The target was an addiction module toxin of the HicA family from an Actinomycetes bacterium.

Target sequence: MVDPRFPSMKAKQLRRVIDRLGYVRARKGSGSHQTLKAPGRPTIVWAHHDGATLAPGLVHAVLCKQIGLDVEEALALLSKKGR

Starting antibody Fv, numbered sequentially along each chain: VH: QVQLVQSGAEVKKPGSSVKVSCKASGGSSDDILIGWVRQAPGQGLEWVGSVIIVTGRTNYARKFQGRVTITADKSSNIAYMELTSLRFEDTAVYYCARFDLGEQSSPDGYTSAFLDVWGQGTTVTVSS VL: QSALTQPPSASGSPGQSVTISCTGTYNDIGKRNYVSWYQQHAGKVPKLMIFEVSKRPSGVPDRFSGSKSGNTASLTVSGLQAEDEADYYCSSLQGPYQIYVFGGGTKLTVL

Here is the predicted structure of the unmutated complex.
């Protein structure tokens, strides 16, 4: 069961959160897959179109399973707006 | 192929600010990370912070948080480092360097980072 | 949060091997493979010699090698030559904020 504090959100919104962790596109690409890298973080593959709505469980999986943040780190990151 | 060329030496008074530029040329990647490293006379290398030129996103060493601003102009591929409220101990050579991301070679999937191309350095002297 | 610790100096005669240590914490060195080594001759810019603990960039002689054991990384220079006289710095990414850090540097003297 995912922590109920995890929201659903558009993929574009989660991508902005990921970018704040320092992720960059590692290679030029076409199509729906992007390899993202950040210093000292796991490489991830981003394949969600901007308009997709991501369920809370997927938001949690991206931030905590793929990227490896602790739940409290992930929630703090999601609560920051604009800055 | 990548080259980093920095702005010239600066002499500044305590309490003032300095802005050093770093122009990246010759690369084929759109996502260039520029790191800033300083070296005071007779001292070691010290990390200041970084910027991703295309996005402008920064990461600052805690020691410099609040006094440093690192920016980028993506149209010209120039990164800037500005240090404010200068002190005598800020006298140093300031290097920019390209922050290369290692290929996925580790079983754990974690990305390394290392400085494979260095600018020539910019001497900043803080003197009254 | 801890700095990476290097001996301030090391020395060897031509043809010998010298090892320079770089000690940090589990989160700085032991957990991941982020250690790099930089060579700096007097008055020159630093040059990357080793990345990802043990990898050598193109153009760096194979007498430079890197390793780690636990929380200590090592740079070994074999077949020591006069031109190897320089300052050597280790570096890593310091968690959890992924801040890049350097060791204090080691002055290598060739006798």
């Amino acid at each position: 069961m995912v922590d109920p504090r995890f929201p659903s959100m558009k993929a574009k919104q989660l991508r902005r959160v990921i970018d704040r962790l320092g992720y960059v596109r590692a290679r030029k690409g076409s199509g729906s897959h992007q390899t993202l890298k950040a210093p000292g973080r796991p490489t991830i593959v981003w394949a969600h179109h901007d308009g997709a709505t991501l369920a809370p469980g997927l938001v949690h999986a991206v931030l905590c399973k793929q990227i490896g943040l602790d739940v409290e780190e992930a929630l703090a990151l999601l609560s920051k707006k604009g800055r | 192929q990548v080259q980093l060329v920095q702005s010239g030496a600066e002499v500044k008074k305590p309490g003032s600010s300095v802005k050093v530029s770093c122009k990246a040329s010759g690369g084929s990647s759109d996502d260039i990370l520029i790191g800033w490293v300083r070296q005071a006379p007779g001292q070691g290398l010290e990390w200041v912070g970084s910027v991703i030129i295309v996005t402008g996103r920064t990461n600052y060493a805690r020691k410099f948080q609040g006094r440093v601003t690192i920016t980028a102009d993506k149209s010209s591929n120039i990164a800037y480092m500005e240090l404010t409220s200068l002190r005598f101990e800020d006298t140093a050579v300031y290097y920019c360097a390209r922050f290369d991301l290692g290929e996925q070679s580790s079983p754990d999937g974690y990305t390394s980072a290392f400085l494979d191309v260095w600018g020539q350095g910019t001497t900043v002297t803080v003197s009254s | 949060q801890s700095a990476l610790t290097q001996p301030p100096s090391a020395s060897g005669s031509p043809g010998q091997s010298v090892t320079i240590s770089c000690t940090g914490t589990y989160n700085d060195i032991g957990k991941r493979n982020y250690v790099s080594w930089y060579q700096q001759h007097a008055g020159k810019v630093p040059k990357l010699m080793i990345f990802e603990v043990s990898k050598r960039p193109s153009g760096v002689p194979d007498r430079f090698s890197g390793s780690k054991s636990g929380n200590t990384a090592s740079l070994t220079v074999s077949g020591l030559q006069a031109e190897d006289e320089a300052d050597y710095y280790c570096s890593s990414l310091q968690g959890p904020y992924q801040i890049y850090v350097f060791g204090g540097g080691t002055k290598l003297t060739v006798l």

All structures here were modeled, so every effect on binding is a prediction rather than a measurement.

The first mutant changed heavy Ser105 to Asp and heavy Asp108 to Gly, both in CDR-H3, where neither had steady contact with the target. With these substitutions, the antibody was predicted to bind better than the starting design, and it became the reference. Asp105 lay against target Thr35 and formed a salt bridge with Lys37, while Gly108 hydrogen-bonded to target Thr43, backbone to backbone. The heavy Gln104 backbone also bonded to target Lys37, and heavy Pro107 met target Val45. Charge pairing and glycine's freedom to fit alongside a strand may both have helped.

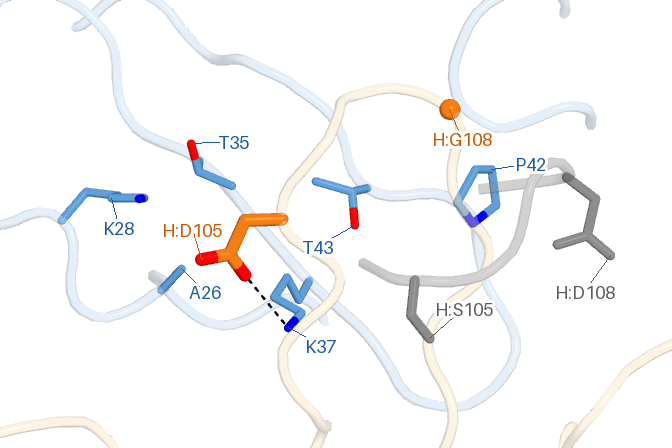
Heavy Ser105 to Asp and Asp108 to Gly near target Thr35, Lys37 and Thr43, with the old binder laid onto the new pose, old side chains gray, new ones orange and target residues blue. Throughout, dashed lines are the polar contacts of just the one model drawn; the discussion ignores those that don't recur across predictions.

Next, heavy Arg57 was changed to Ala and heavy Glu103 to Asp. Arg57, in CDR-H2, had rested against Arg20 on a target helix, and Glu103 had only grazed target Lys37. Introduced into the reference, the pair produced a predicted gain in binding and was kept. Ala57 just brushed target Asp19 and Arg20, and Asp103 remained marginal. Heavy Thr55 reached target Asp19 and light Gln98 reached Pro39, although heavy Thr111 lost a hydrogen bond to the Arg41 backbone. Relief of repulsion between the arginines was a plausible cause, but neither substitution was tested alone.

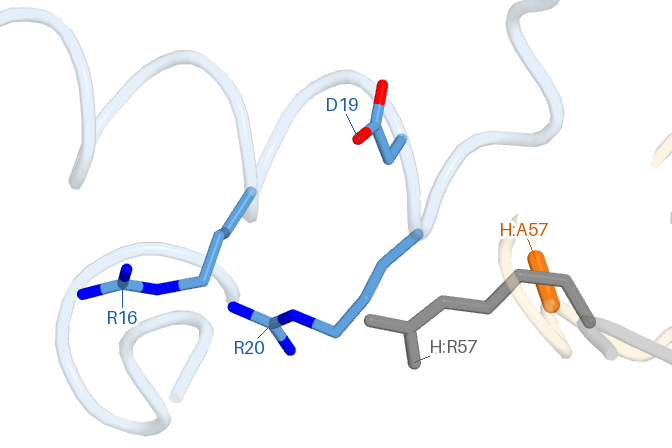
Heavy Arg57 to Ala beside target Asp19 and Arg20.

Another mutant took heavy Leu101 to Tyr and heavy Asp105 to Tyr. Leu101 had packed against target Lys37 and Pro39, bonding to Lys37 through its backbone, and Asp105 had held the salt bridge. Of the two designs, the reference was the better predicted binder by far. Tyr101 spread across target Val24, Lys37, Ala38 and Pro39 but lost the backbone bond, and Tyr105 lay on target Ala26 and Lys28. The added aromatic surface apparently could not replace the polar bonds to Lys37.

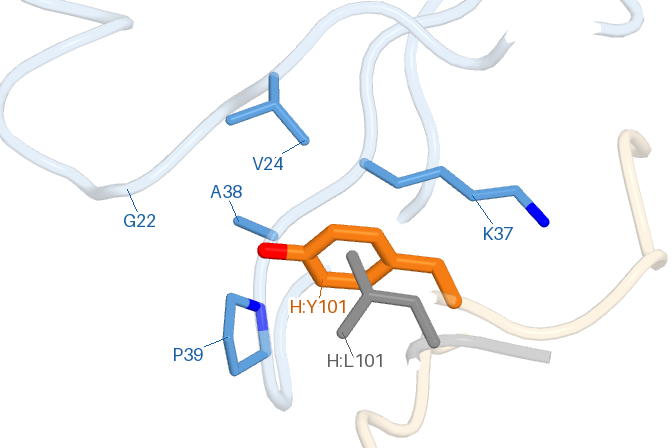
Heavy Leu101 to Tyr among target Val24, Lys37, Ala38 and Pro39.

Heavy Asp105, the partner of target Lys37, was then returned to Ser, together with a change of light Tyr34 to Phe in CDR-L1, where the ring lay on target Gly40. This mutant was expected to bind much worse than the reference. The pose shifted, and although Phe34 stayed on Gly40, Ser105 had no steady contact. Heavy Thr55, Leu101 and Pro107 lost their packing on target Asp19, Lys37 and Val45, respectively. The missing salt bridge may have been an anchor for the loop.

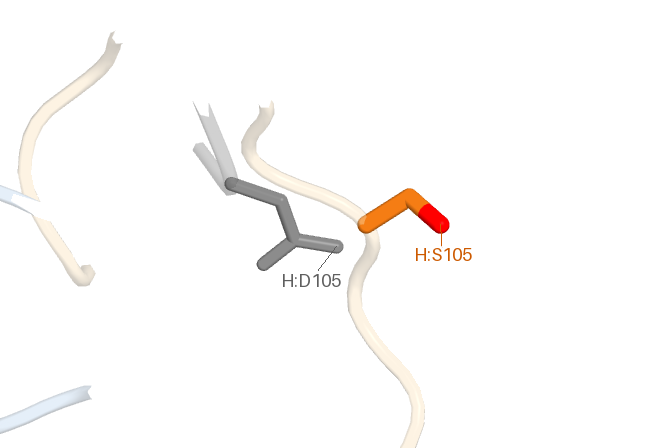
Heavy Asp105 to Ser, with the old binder laid onto the new pose and no target residue close enough to be drawn.

Light Tyr34 to Phe was also made alone, removing only the hydroxyl from the ring over target Gly40. It produced no net change in predicted binding and was not retained. Phe34 still covered Gly40, though light Gln98 slipped off target Pro39. The hydroxyl thus seemed dispensable, which pointed to the removal of heavy Asp105 as the main cause of the previous loss.

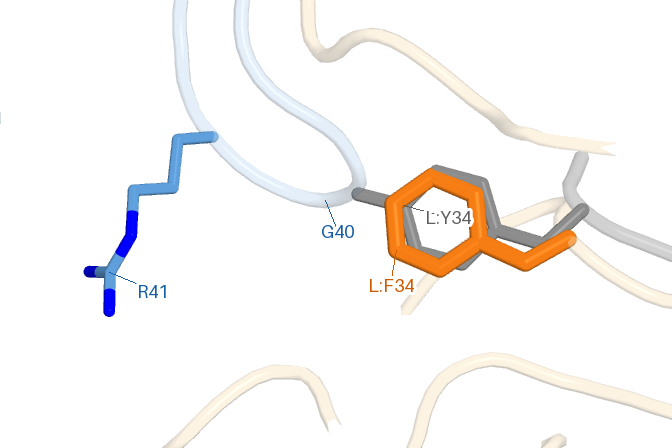
Light Tyr34 to Phe near target Gly40 and Arg41.

Heavy Ala113, a CDR-H3 residue touching target Pro39, was changed to Ile. Between this mutant and the reference, the models strongly preferred the reference. Ile113 still touched Pro39, and heavy Leu101 and light Tyr34 gained contacts with target Val24 and Gly40. However, the salt bridge to Lys37 broke, and heavy Ile52 and Thr55 left target Val24 and Asp19. The branched side chain was probably too large for the space and displaced its surroundings.

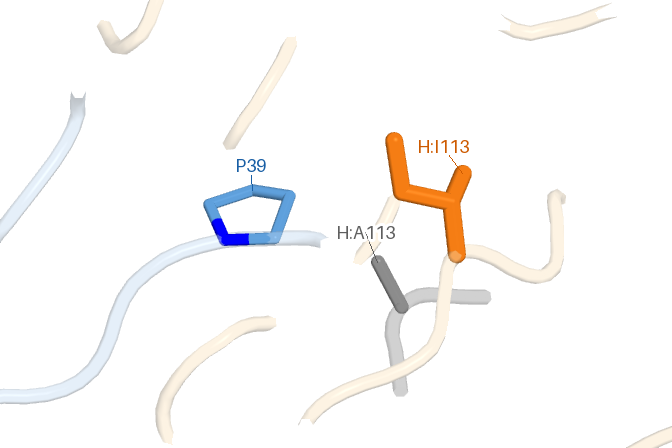
Heavy Ala113 to Ile against target Pro39.

In CDR-H2, heavy Ile52 lay on Gly22 and Val24 of a target loop and was shortened to Val. The antibody was predicted to bind better with this substitution, which was carried forward. Val52 kept the same partners, and heavy Ala57 settled against target Arg20, while light Gln98 left Pro39. A slightly smaller nonpolar side chain may have let CDR-H2 sit closer to the target.

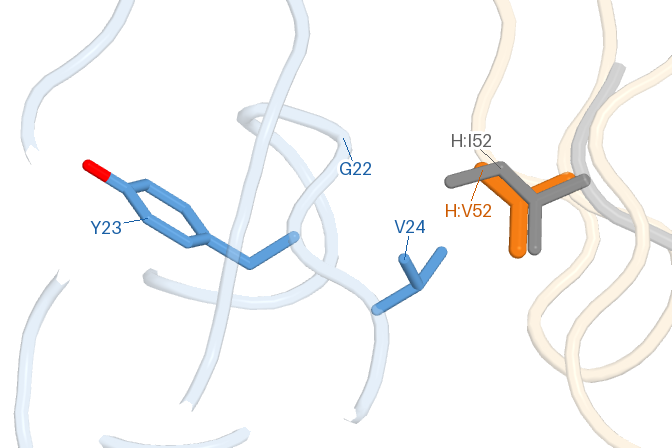
Heavy Ile52 to Val next to target Gly22, Tyr23 and Val24.

Light Leu93, which touched target Pro39 from CDR-L3, was replaced with Met. In the reference background, this left modeled binding about the same, so Leu stayed. Met93 reached both Pro39 and Gly40, and light Gln98 regained Pro39 and hydrogen-bonded to target Arg41. Heavy Asp31, however, lost a bond to the target Arg25 backbone. The site appeared to accept another nonpolar side chain of similar size.

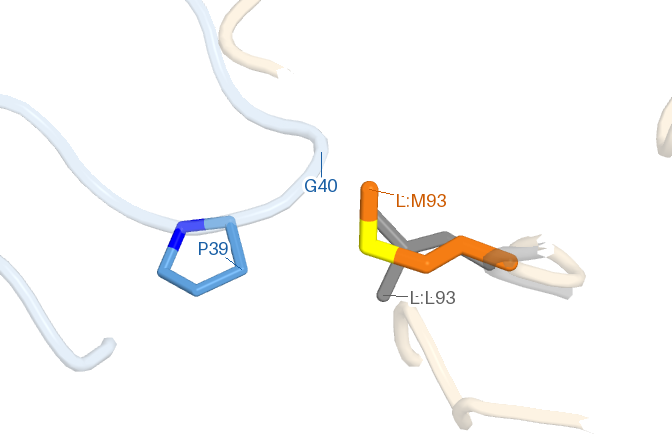
Light Leu93 to Met beside target Pro39 and Gly40.

Heavy Tyr110 to Phe was combined with light Leu93 to Asp. Tyr110 had lain along target Arg41 and Pro42, and Leu93 against Pro39. Of the reference and the mutant, the reference was computed to bind far better. Phe110 kept its partners and added Gly40, but Asp93 made no steady contact. Light Ile99 met Pro39, while light Tyr34 left Gly40 and light Gln98 left Gly40 and Arg41. A carboxylate facing the nonpolar proline was the likelier problem, though it was not tested separately.

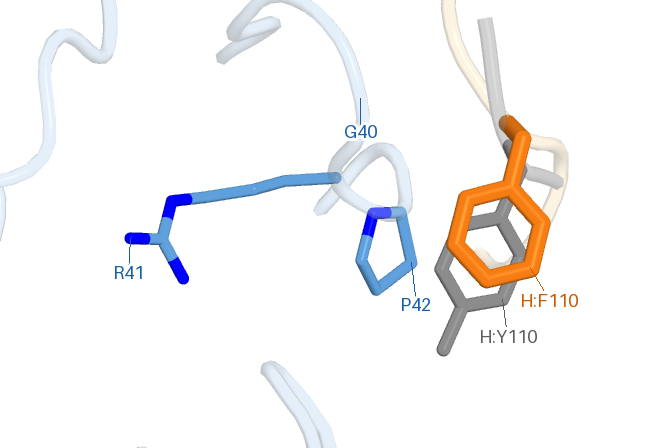
Heavy Tyr110 to Phe near target Gly40, Arg41 and Pro42.

Heavy Thr55, in contact with Asp19 on the target helix, was changed to Ser. The resulting antibody was expected to bind about as well as the reference and was set aside. Ser55 only skimmed Asp19, suggesting that the packing supplied by the threonine methyl group mattered little.

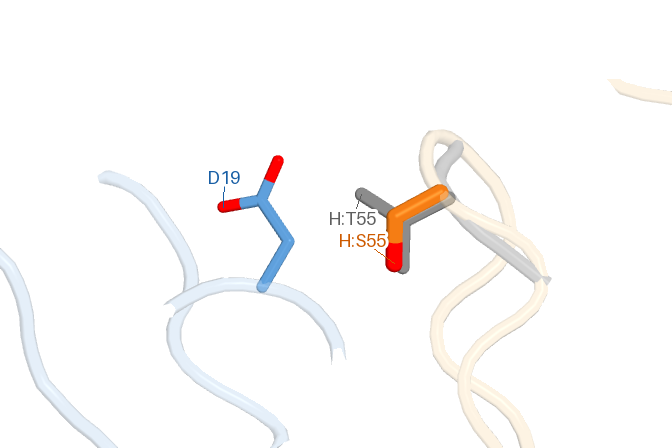
Heavy Thr55 to Ser near target Asp19.

A further mutant changed heavy Leu101 to Arg and light Leu93 to Thr. Both leucines had touched target Pro39, and Leu101 had also packed against and bonded to Lys37. The substitutions produced a large predicted loss in binding. The complex could not be modeled with confidence, so no new contacts could be assigned. Arginine may have been repelled by Lys37, and the smaller, more polar threonine may have covered Pro39 poorly.

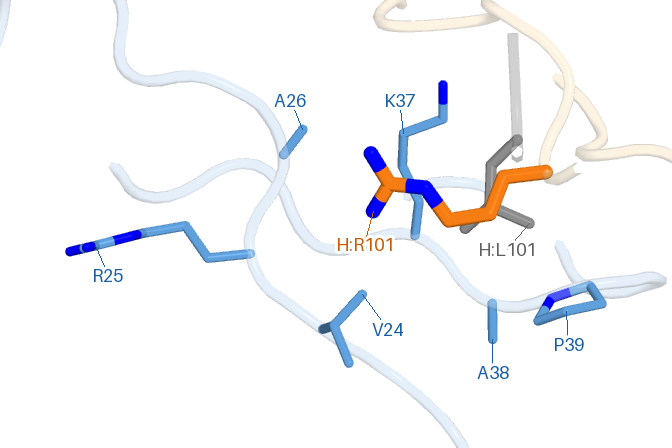
Heavy Leu101 to Arg with target Val24, Lys37, Ala38 and Pro39.

Heavy Leu33 in CDR-H1 and light Leu93, both against target Pro39, were each changed to Ile. This time the better predicted binder was the mutant, which became the reference. Both kept Pro39, while heavy Ile33 also reached target Val24 and light Ile93 reached Gly40. Moving the side-chain branch nearer the backbone probably improved the fit without sacrificing nonpolar character, though the gain could not be assigned to either substitution.

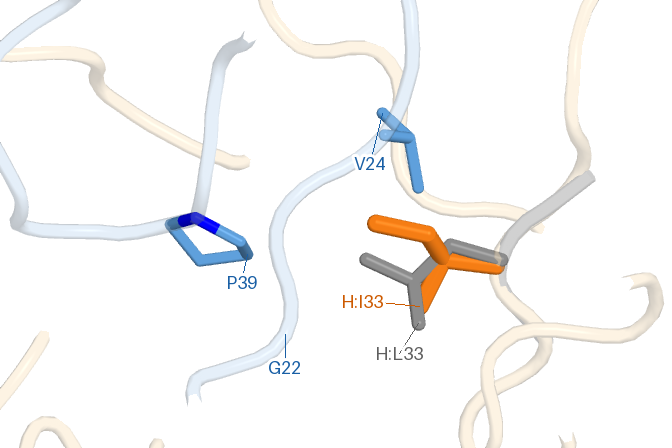
Heavy Leu33 to Ile near target Gly22, Val24 and Pro39.

Heavy Tyr110, lying along target Arg41 and Pro42, was then changed to His. With histidine in place, predicted binding was essentially unchanged, and Tyr was retained. His110 packed against the same residues, as Phe had earlier, so a flat ring seemed sufficient here.

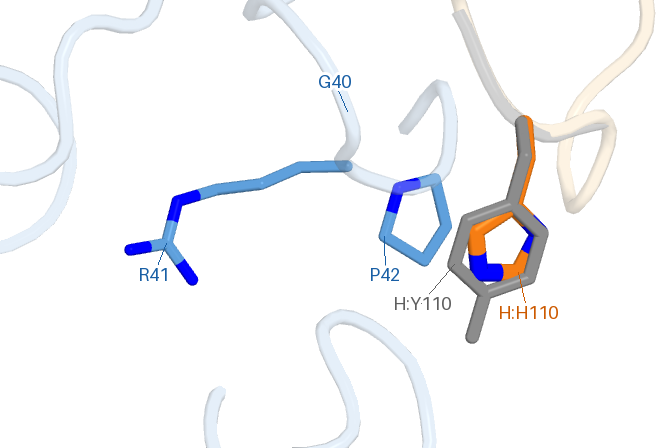
Heavy Tyr110 to His alongside target Arg41 and Pro42.

Heavy Val52 to Thr was paired with light Tyr100 to Leu. Val52 had rested on target Gly22 and Val24, whereas Tyr100 had no steady target contact. Adding them to the reference lowered predicted binding, and both were dropped. Thr52 hardly reached its partners, Leu100 stayed clear of the target, and light Ile93 lost Pro39, although heavy Thr111 regained its bond to the Arg41 backbone. A hydroxyl probably suited the nonpolar patch less well than a methyl, but Leu100 could also have disturbed CDR-L3 indirectly.

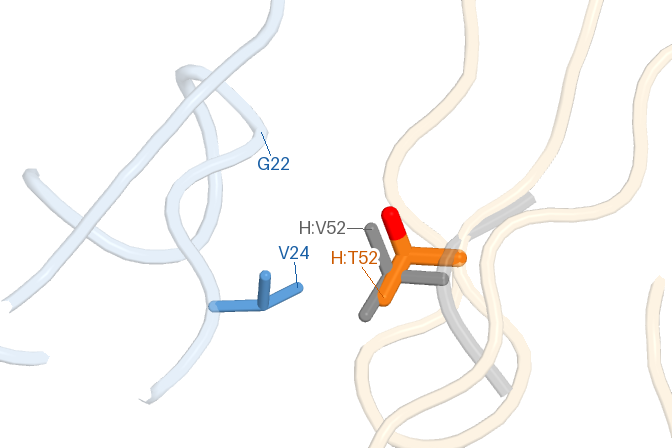
Heavy Val52 to Thr near target Gly22 and Val24.

Heavy Asp31, which touched target Val24 from CDR-H1, was replaced with Ile. Neither mutant nor reference emerged as the better predicted binder, so the reference stood. Ile31 contacted both Val24 and Arg25. The wider contact brought no evident benefit, perhaps because the position was partly exposed to solvent.

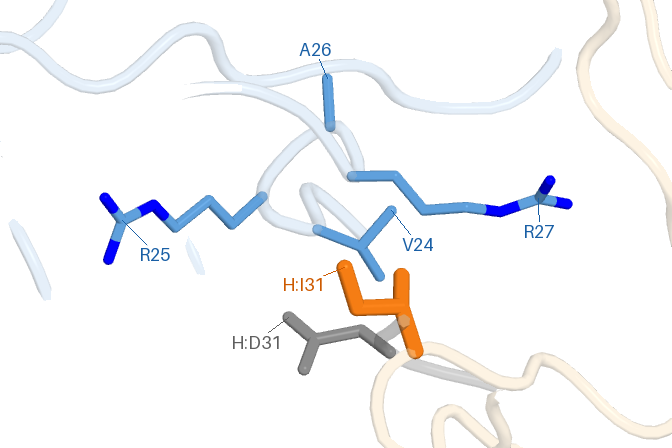
Heavy Asp31 to Ile beside target Val24 and Arg25.

Heavy Thr55 was changed to Tyr and light Tyr34 to Asp. Thr55 had touched target Asp19, and in this reference Tyr34 both covered Gly40 and hydrogen-bonded to its backbone. The antibody carrying both was predicted to bind far worse. Tyr55 still met Asp19, but Asp34 lost steady contact, and the heavy Leu101 backbone no longer bonded to target Lys37. Heavy Tyr110 and light Arg32 picked up contacts with Gly40, and heavy Thr111 with Arg41. Since Phe had been tolerated at light 34, losing the ring was a plausible cause, although the bulk of Tyr55 could have contributed.

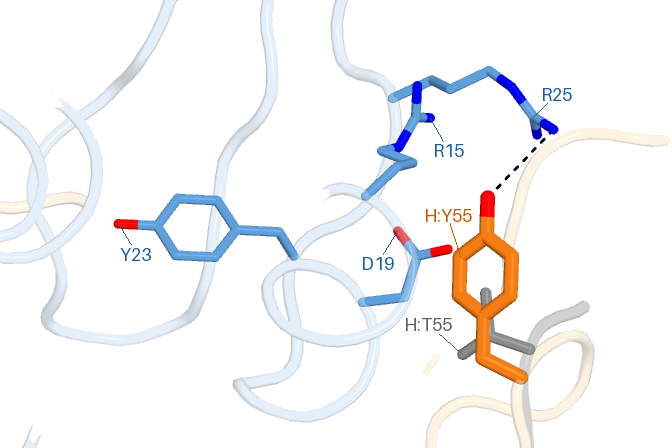
Heavy Thr55 to Tyr near target Arg15, Asp19, Tyr23 and Arg25.

Heavy Ser112 to Thr was tested with light Tyr34 to Trp. Ser112 had only brushed target Pro39, while Tyr34 had packed on and bonded to Gly40. Together they produced no net change in computed binding and were not adopted. Thr112 remained marginal, and Trp34 covered Gly40 without the hydrogen bond. Heavy Phe99 reached Pro39, and heavy Thr111 bonded to the Arg41 backbone. This again suggested that the ring at light 34 mattered more than the hydroxyl.

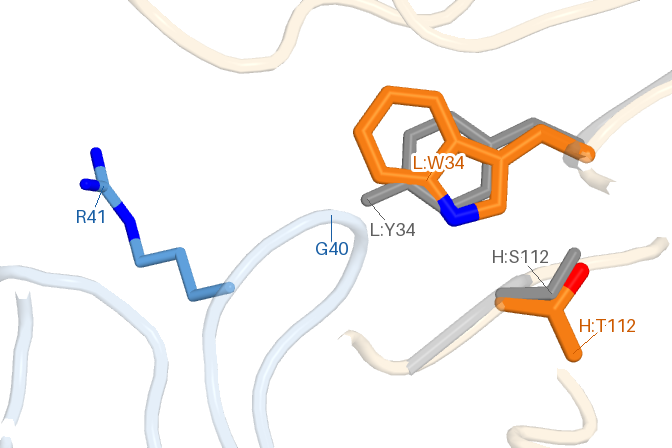
Light Tyr34 to Trp and heavy Ser112 to Thr, with target Gly40 and Arg41.

Heavy Asp30 was changed to Gln and light Tyr97 to Trp, neither having had steady contact with the target. The models gave no clear advantage to either design, and the reference was kept. Gln30 just grazed target Val24, Arg25 and Ala26, Trp97 made no steady contact, and heavy Asp105 added packing against target Thr35. Both positions were probably too peripheral to matter much.

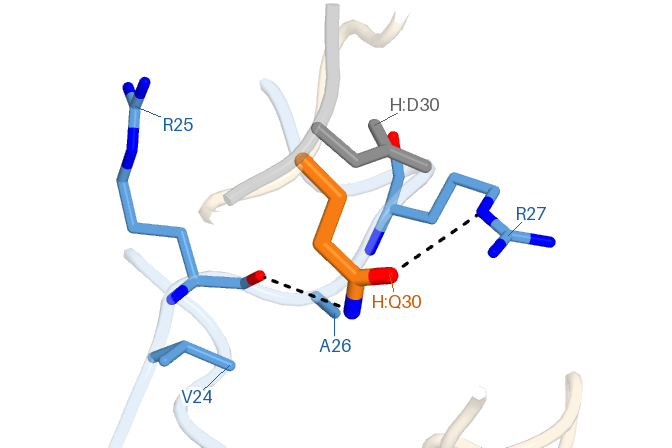
Heavy Asp30 to Gln near target Val24, Arg25 and Ala26.

The best design overall carried heavy Leu33 to Ile, Ile52 to Val, Arg57 to Ala, Glu103 to Asp, Ser105 to Asp and Asp108 to Gly, plus light Leu93 to Ile. It had a confidently modeled interface and was predicted to bind far better than the starting antibody.

Final sequence: VH: QVQLVQSGAEVKKPGSSVKVSCKASGGSSDDIIIGWVRQAPGQGLEWVGSVVIVTGATNYARKFQGRVTITADKSSNIAYMELTSLRFEDTAVYYCARFDLGDQDSPGGYTSAFLDVWGQGTTVTVSS VL: QSALTQPPSASGSPGQSVTISCTGTYNDIGKRNYVSWYQQHAGKVPKLMIFEVSKRPSGVPDRFSGSKSGNTASLTVSGLQAEDEADYYCSSIQGPYQIYVFGGGTKLTVL

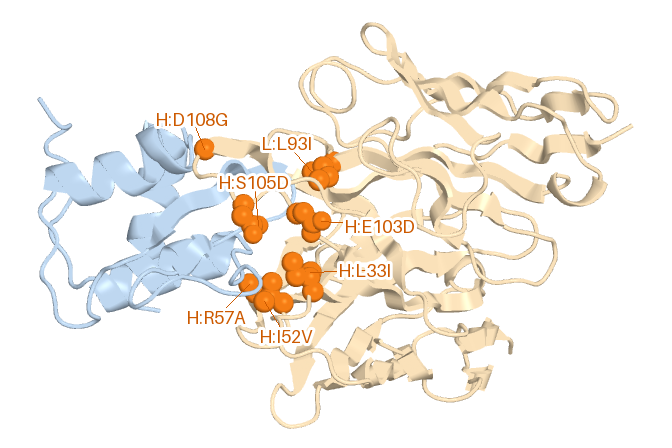
The whole final complex, with the target pale blue, the binder pale orange and the side chains that differ from the start as orange spheres.

The predictions favored a binder centered on the target segment from Lys37 to Thr43. Lys37 was best met by an acidic side chain at heavy 105 and by the backbone of heavy Leu101, Gly102 and Gln104. Heavy Gly108, Gly109 and Thr111 added backbone pairing with target Thr43, Arg41 and Gly40. Around target Pro39, the models preferred aliphatic side chains of fitting size: Ile at heavy 33 and light 93, Leu at heavy 101 and the small Ala at heavy 113. They favored an aromatic ring at light 34 over target Gly40, and accepted Tyr or His at heavy 110 along Arg41 and Pro42. A compact, nonpolar Val at heavy 52 suited target Gly22 and Val24, and the preferred designs had Ala rather than Arg at heavy 57, opposite target Arg20.

The predictions argued against removing the acid at heavy 105 or adding bulk at heavy 113. From paired substitutions, and so less certainly, they also disfavored Tyr or Arg at heavy 101, polar side chains at heavy 52 or light 93, and loss of the ring at light 34.